Side-chain replacements in a minibinder against an Ascaridoidea galectin

The surface covered by the binder in this study was a stretch of β-strands and adjoining loops on a galectin from Ascaridoidea, where aliphatic and aromatic side chains lay among polar and charged ones.

Target sequence: MPVTFEHERYNLSVPFTSSMHGLQDGQRVRIVGLPNADASHFTVNLRRGDNINFHFNPRFNQGCVVMNNREYGEWQAEEYINSVPFTPGKLFTLDLVCCCGSIEIHVDGHAVGKFAIRGDLNNVDGVEVEGDVHVHSLHYNI

Starting minibinder, 84 residues: MKYRIKSMLEVEETEELALSIRNVENPDDELYIYIEIVREDGIAKAKVQVQGPDGFEEYEIEDVETLEDALEEVLEDLGVELVN

The two are predicted to dock like this:
Amino acid sequence: MPVTFEHERYNLSVPFTSSMHGLQDGQRVRIVGLPNADASHFTVNLRRGDNINFHFNPRFNQGCVVMNNREYGEWQAEEYINSVPFTPGKLFTLDLVCCCGSIEIHVDGHAVGKFAIRGDLNNVDGVEVEGDVHVHSLHYNI
Amino acid sequence: MKYRIKSMLEVEETEELALSIRNVENPDDELYIYIEIVREDGIAKAKVQVQGPDGFEEYEIEDVETLEDALEEVLEDLGVELVN
Repeated sequence: MPVTFEHERYNLSVPFTSSMHGLQDGQRVRIVGLPNADASHFTVNLRRGDNINFHFNPRFNQGCVVMNNREYGEWQAEEYINSVPFTPGKLFTLDLVCCCGSIEIHVDGHAVGKFAIRGDLNNVDGVEVEGDVHVHSLHYNI
Repeated sequence: MKYRIKSMLEVEETEELALSIRNVENPDDELYIYIEIVREDGIAKAKVQVQGPDGFEEYEIEDVETLEDALEEVLEDLGVELVN
């Protein structure tokens, strides 16, 4: 397999933000993680400064995933996945795949949802993880 | 097969081990191993999760008292030799 991930980081202390240089079609952010045994929720954000271009928020306590963007301090229209494709205490591989103006969400190799980007992923400058999750590794192309 | 450790985190209080290893000859082959010692009815066993290019595997090892012994057995099962 080609060296598809240019950046790899391990055992990151949550919460963290890791710098990145945009996300182009065919590229992805991969997170290998372990939700805490008593996890209530966790969040992955693709940021541009104070803005959040893609907010991904699995909520075990509510049985859904909430997705959104945030511009100039204001959350926009929420979108949902009506189940949680993660299990507390079980390793997962999450891929956030940039494709044709959308993020396709894959968990353990299975597509579970998609979010049409309301801005531009080429200007994302950080990937942020918060909440009830241990991040074993973070991989991204640029 | 020979693998190099990329990261290892051991939590003694909860008897958990998280380990990332990568094949020295094939960098696309990375294994993420999680081991937890579970004590139930006076019996210790290891709960093992392995995630890699061939997918996810979850199983238990009976009669294993320590993370060290569990890891040795997991690596043997995977055919893994750890190198510097």

The target's strands contributed E8, Y10, V32, L34, F92, T93, H136, S137 and H139 to this surface, and its loops added N11, G89, K90, L91 and D108. All structures and effects on binding described here were computed, so they are plausible estimates rather than measurements. Each candidate carried one replacement and was compared with the reference, the best design up to that point.

Candidate 1. Y34Q, in the binder's third strand, lowered predicted affinity. Neither the starting design nor the candidate could be placed reliably on the target, so the cost of trading an aromatic ring for an amide could not be traced to a contact.

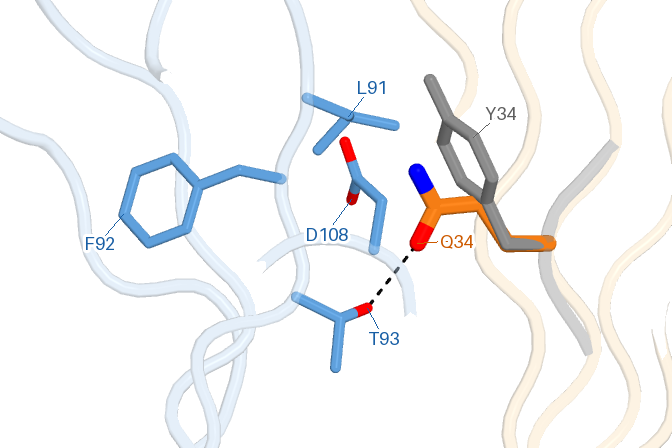
Y34Q near target L91, F92, T93 and D108, with the old binder overlaid on the new pose, the old side chain gray, the new one orange and target residues blue. Here and below, any dashes link polar atoms that lie close in one sampled model; the text goes by what most predictions agree on, which may be fewer bonds.

Candidate 2. Q49M, in the fourth strand, was predicted to be deleterious. Methionine lacks glutamine's hydrogen-bonding amide, but the binder's position was uncertain with either residue, leaving the cause open.

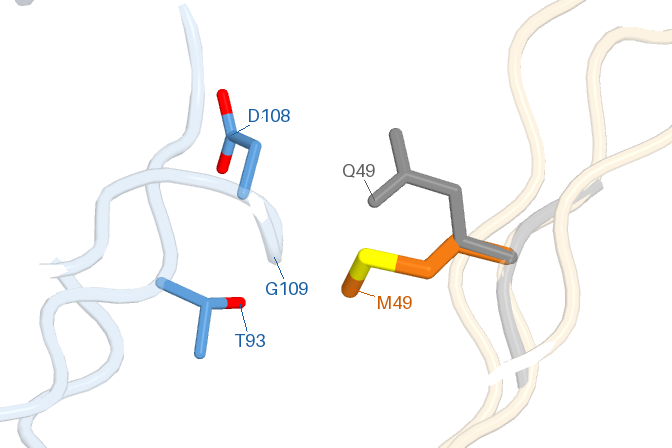
Q49M near target T93, D108 and G109, with the old binder overlaid on the new pose.

Candidate 3. The loop replacement D28T was predicted to be neutral. Whereas the reference had no dependable placement, the threonine rested against target P2 and V3. This contact near the target's N-terminus brought no evident advantage, and the replacement was not kept.

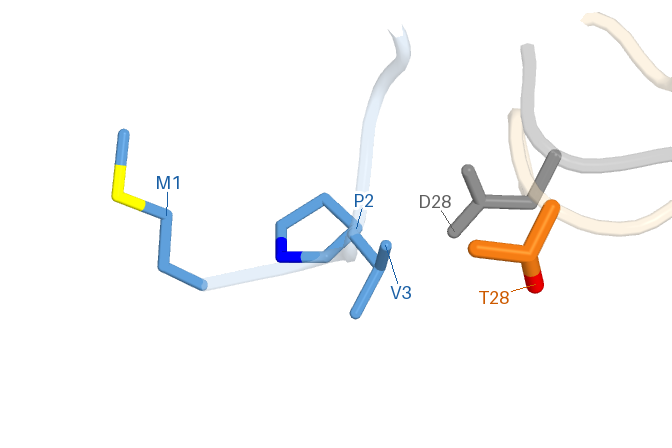
D28T with target M1, P2 and V3.

Candidate 4. D28K, a charge reversal in the same loop, was disfavored by the calculation. There was no trustworthy interface before or after to explain why. The starting design remained the reference.

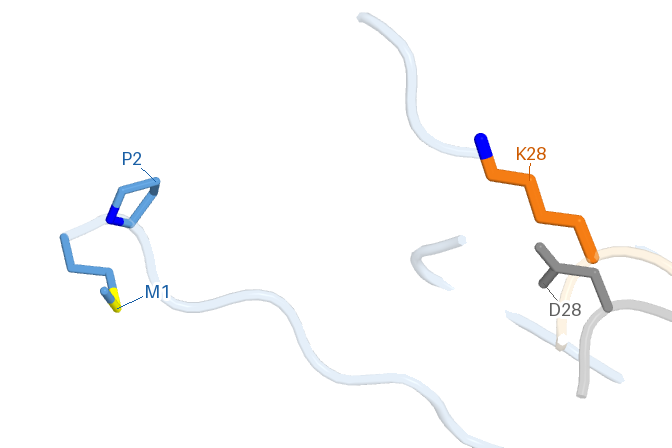
D28K with target M1 and P2.

Candidate 5. With I33Y, in the third strand, predicted affinity rose sharply. The binder now took up a defined position, yet the tyrosine only grazed target H136, too little to explain the gain. Because side chains alternate between the faces of a strand, it may have acted within the binder, helping to present its neighbors Y32 and Y34. This candidate became the reference.

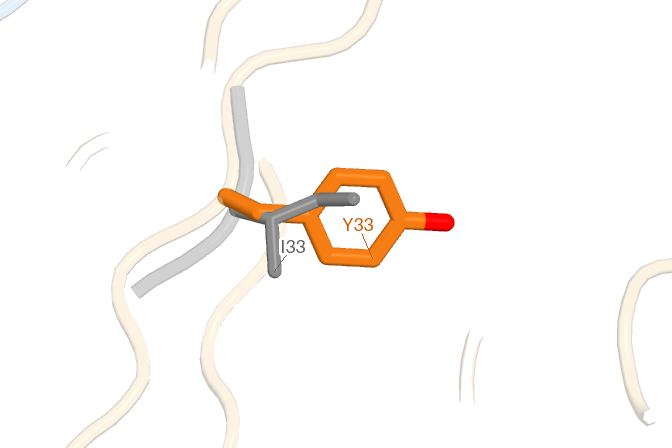
I33Y, with no target residue near enough to be drawn.

Candidate 6. Q51L, in the fourth strand, made the modelled interaction much weaker. The glutamine had hydrogen-bonded to target T93, D108 and the backbone of L91, while lying against L91 and F92. Leucine's side chain can make no hydrogen bonds, and the binder lost its reliable placement, suggesting that this polar network anchored it.

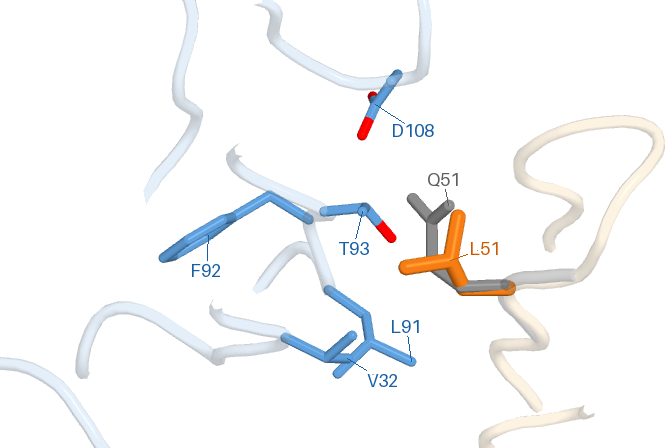
Q51L overlaid on the reference pose, with target V32, L91, F92, T93 and D108.

Candidate 7. L9T, in the first strand, was expected to reduce affinity. Leucine had leaned on target N11; threonine still touched that residue and added a hydrogen bond to it. A new hydrogen bond must repay the cost of displacing water, and this one perhaps could not also make up for the smaller nonpolar surface.

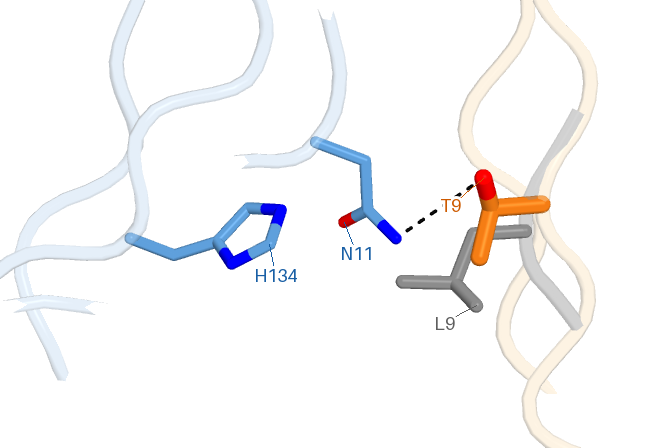
L9T with target N11 and H134.

Candidate 8. Predicted affinity fell steeply with E30N, in the third strand. The glutamate had formed hydrogen bonds with target Y10 and H139, whereas the candidate had no well-defined binding position. Asparagine, shorter and uncharged, probably could not bridge the same two partners.

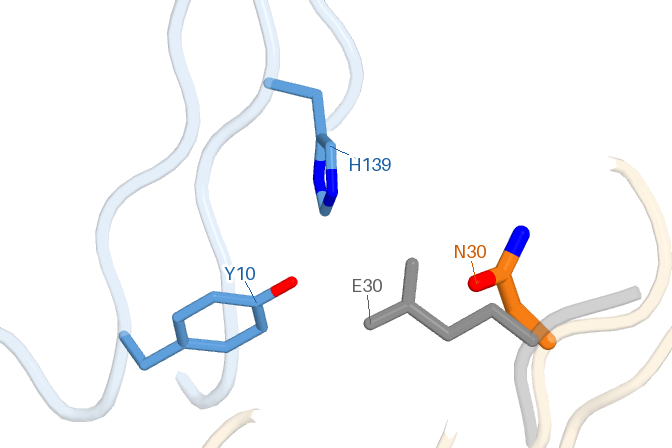
E30N overlaid on the reference pose, with target Y10 and H139.

Candidate 9. The calculation strongly disfavored Y32R, also in the third strand. The tyrosine had sat against target V32 and S137, and with arginine the arrangement of the complex became uncertain. A long, flexible, charged side chain was presumably a poor substitute for a ring beside the nonpolar valine.

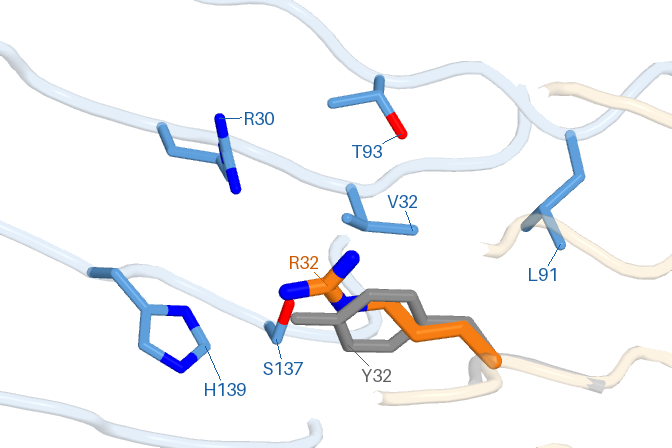
Y32R overlaid on the reference pose, with target R30, V32, S137 and H139 among the residues drawn.

Candidate 10. Y34F left predicted affinity about the same. Phenylalanine preserved the tyrosine's contact with target L34 and added one with H136, which suggested that the ring sufficed without its hydroxyl. The reference kept Y34.

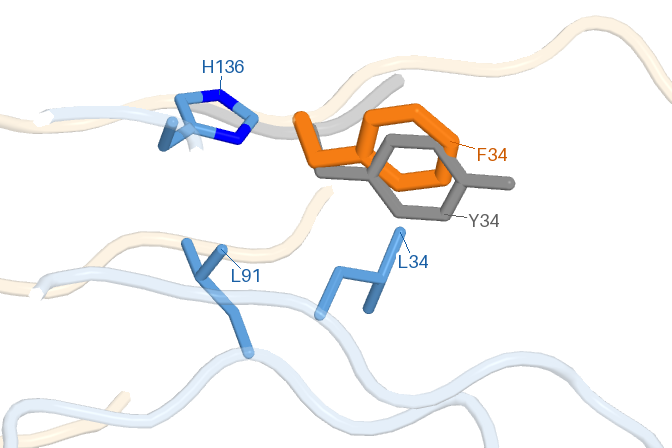
Y34F with target L34, L91 and H136.

Candidate 11. M8H, in the first strand, was predicted to be highly deleterious. Methionine had only brushed target N11, and histidine made no lasting contact, but the effects spread. Binder K6 and E30 lost, respectively, their packing and hydrogen bond with target Y10, and binder S7 lost its hydrogen bond to N11. New contacts, from binder S20 to target Y10 and from binder D28 to target P2 and V3, apparently did not compensate. The replacement may have shifted how the strand sat.

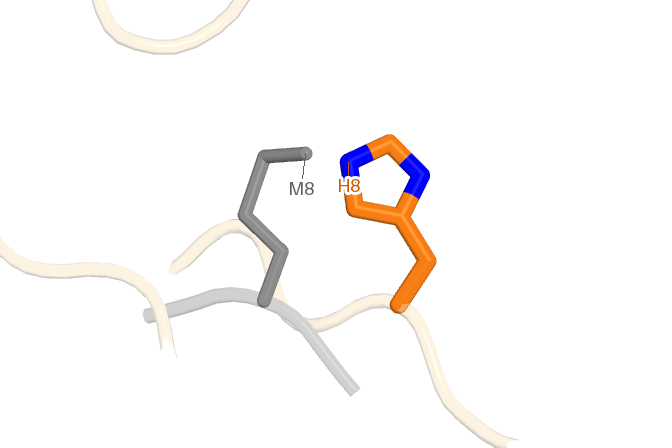
M8H, with no target residue near enough to be drawn.

Candidate 12. F56D, in the fifth strand, greatly weakened the modelled interaction. The phenylalanine had lain against target K90. Aspartate formed a salt bridge with that lysine, and binder Y34 gained contact with target H136, but the new carboxylate also came close to target D108. Repulsion between the two acids, together with loss of the ring, probably outweighed the salt bridge.

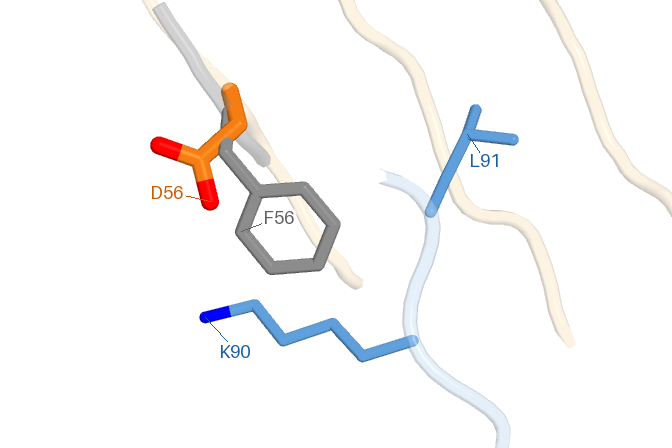
F56D with target K90 and L91.

Candidate 13. Q49K was expected to reduce affinity substantially. The glutamine had hydrogen-bonded to the backbone of target G89 and L91 and nestled against K90 and L91; with lysine, no reliable placement emerged. An amide can both donate and accept hydrogen bonds, whereas a charged lysine only donates. A need for that amide would also fit the earlier result with methionine.

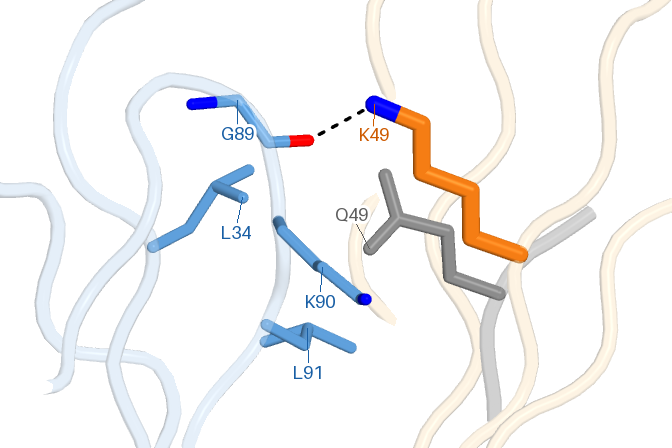
Q49K with target L34, G89, K90 and L91.

Candidate 14. With Y33W, predicted affinity dropped far below that of the reference. The faint contact with target H136 gave way to a backbone hydrogen bond, and binder Y34 gained contact with target L91, so the contacts did not explain the loss. Possibly tyrosine fitted the binder's own structure better than either branched isoleucine or bulkier tryptophan.

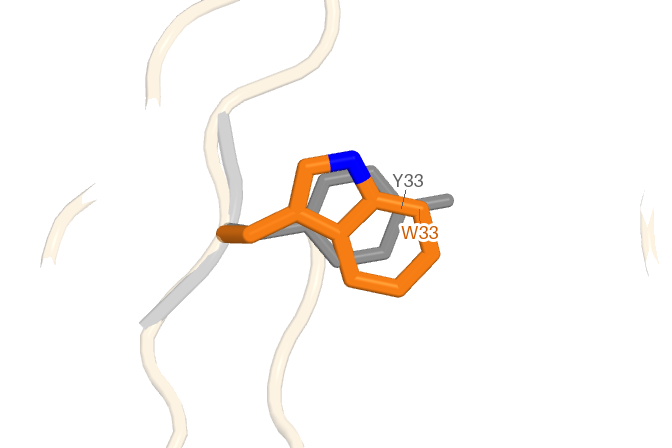
Y33W, with no target residue near enough to be drawn.

Candidate 15. K6T, in the first strand, was heavily disfavored by the calculation. Lysine had formed a salt bridge with target E8 while resting on Y10. Threonine retained only the contact with Y10, pointing to the missing charge pair as the likely cause.

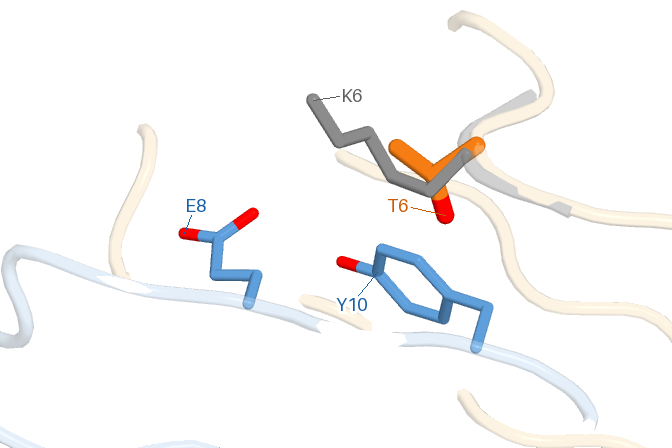
K6T with target E8 and Y10.

Candidate 16. Y32H made the modelled interaction stronger. Histidine stayed against target V32 but gave up the contact with S137, while binder Y34 gained contact with target H136, and binder Q51 with target V32. The smaller ring may have let its neighbors settle closer while keeping a compact, flat shape that arginine lacked. This candidate, carrying both I33Y and Y32H, became the reference.

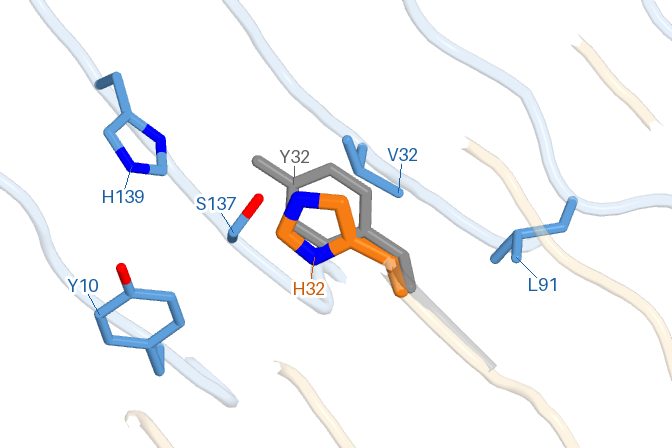
Y32H with target Y10, V32, L91, S137 and H139.

Candidate 17. Y34F, now alongside binder H32, was predicted to be neutral. Both rings met target L34 and H136, so the hydroxyl again appeared dispensable. The reference was unchanged.

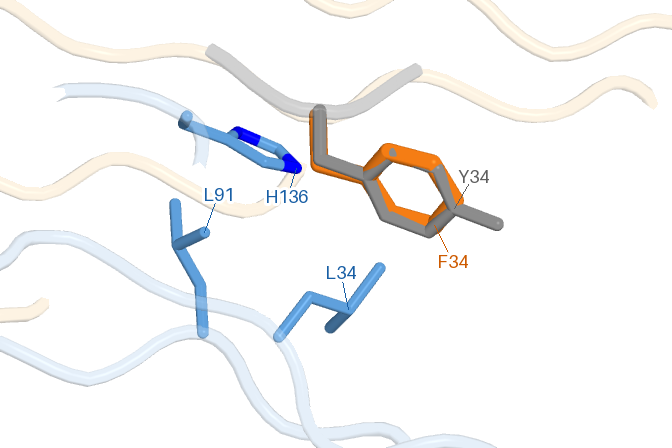
Y34F with target L34, L91 and H136.

The best design overall was candidate 16, which differed from the start by Y32H and I33Y. Its interface was modelled with confidence, and its predicted affinity was far above that of the starting design.

Final sequence: MKYRIKSMLEVEETEELALSIRNVENPDDELHYYIEIVREDGIAKAKVQVQGPDGFEEYEIEDVETLEDALEEVLEDLGVELVN

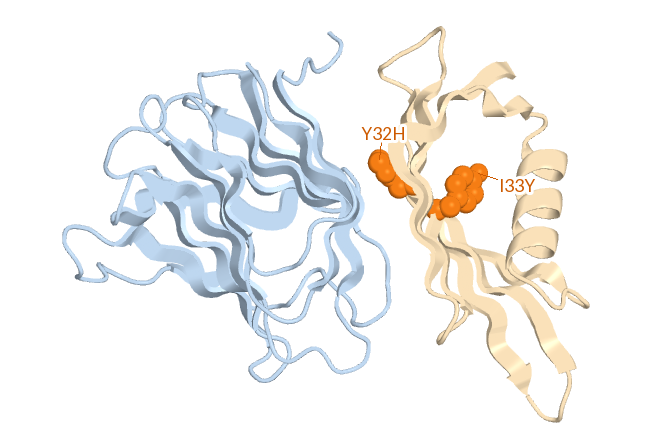
The final complex, with the target pale blue, the binder pale orange and the replaced side chains, H32 and Y33, as orange spheres.

Taken together, the predictions favored a binder whose strands presented well-matched polar groups on either side of a pair of rings. On one side, glutamines were preferred at binder positions 49 and 51: Q49 bonded to the backbone of target G89 and L91, and Q51 to target T93, D108 and the L91 backbone. On the other, long charged side chains were preferred, with binder K6 pairing with target E8 and binder E30 bonding to target Y10 and H139. Binder S7, A18, S20 and R22 also touched the target but were never varied.

Between these groups, the calculation favored histidine at binder position 32, against target V32, and accepted tyrosine or phenylalanine at 34, against target L34 and H136. Nonpolar binder L9 and F56 were preferred beside target N11 and K90, respectively. Binder Y33 and M8 mattered greatly to the predictions despite scarcely meeting the target. The predictions argued against removing the amides at 49 and 51, shortening the side chains at 6 and 30, placing arginine at 32 or tryptophan at 33, and trading nonpolar packing for a lone polar bond, especially with an acid near target D108.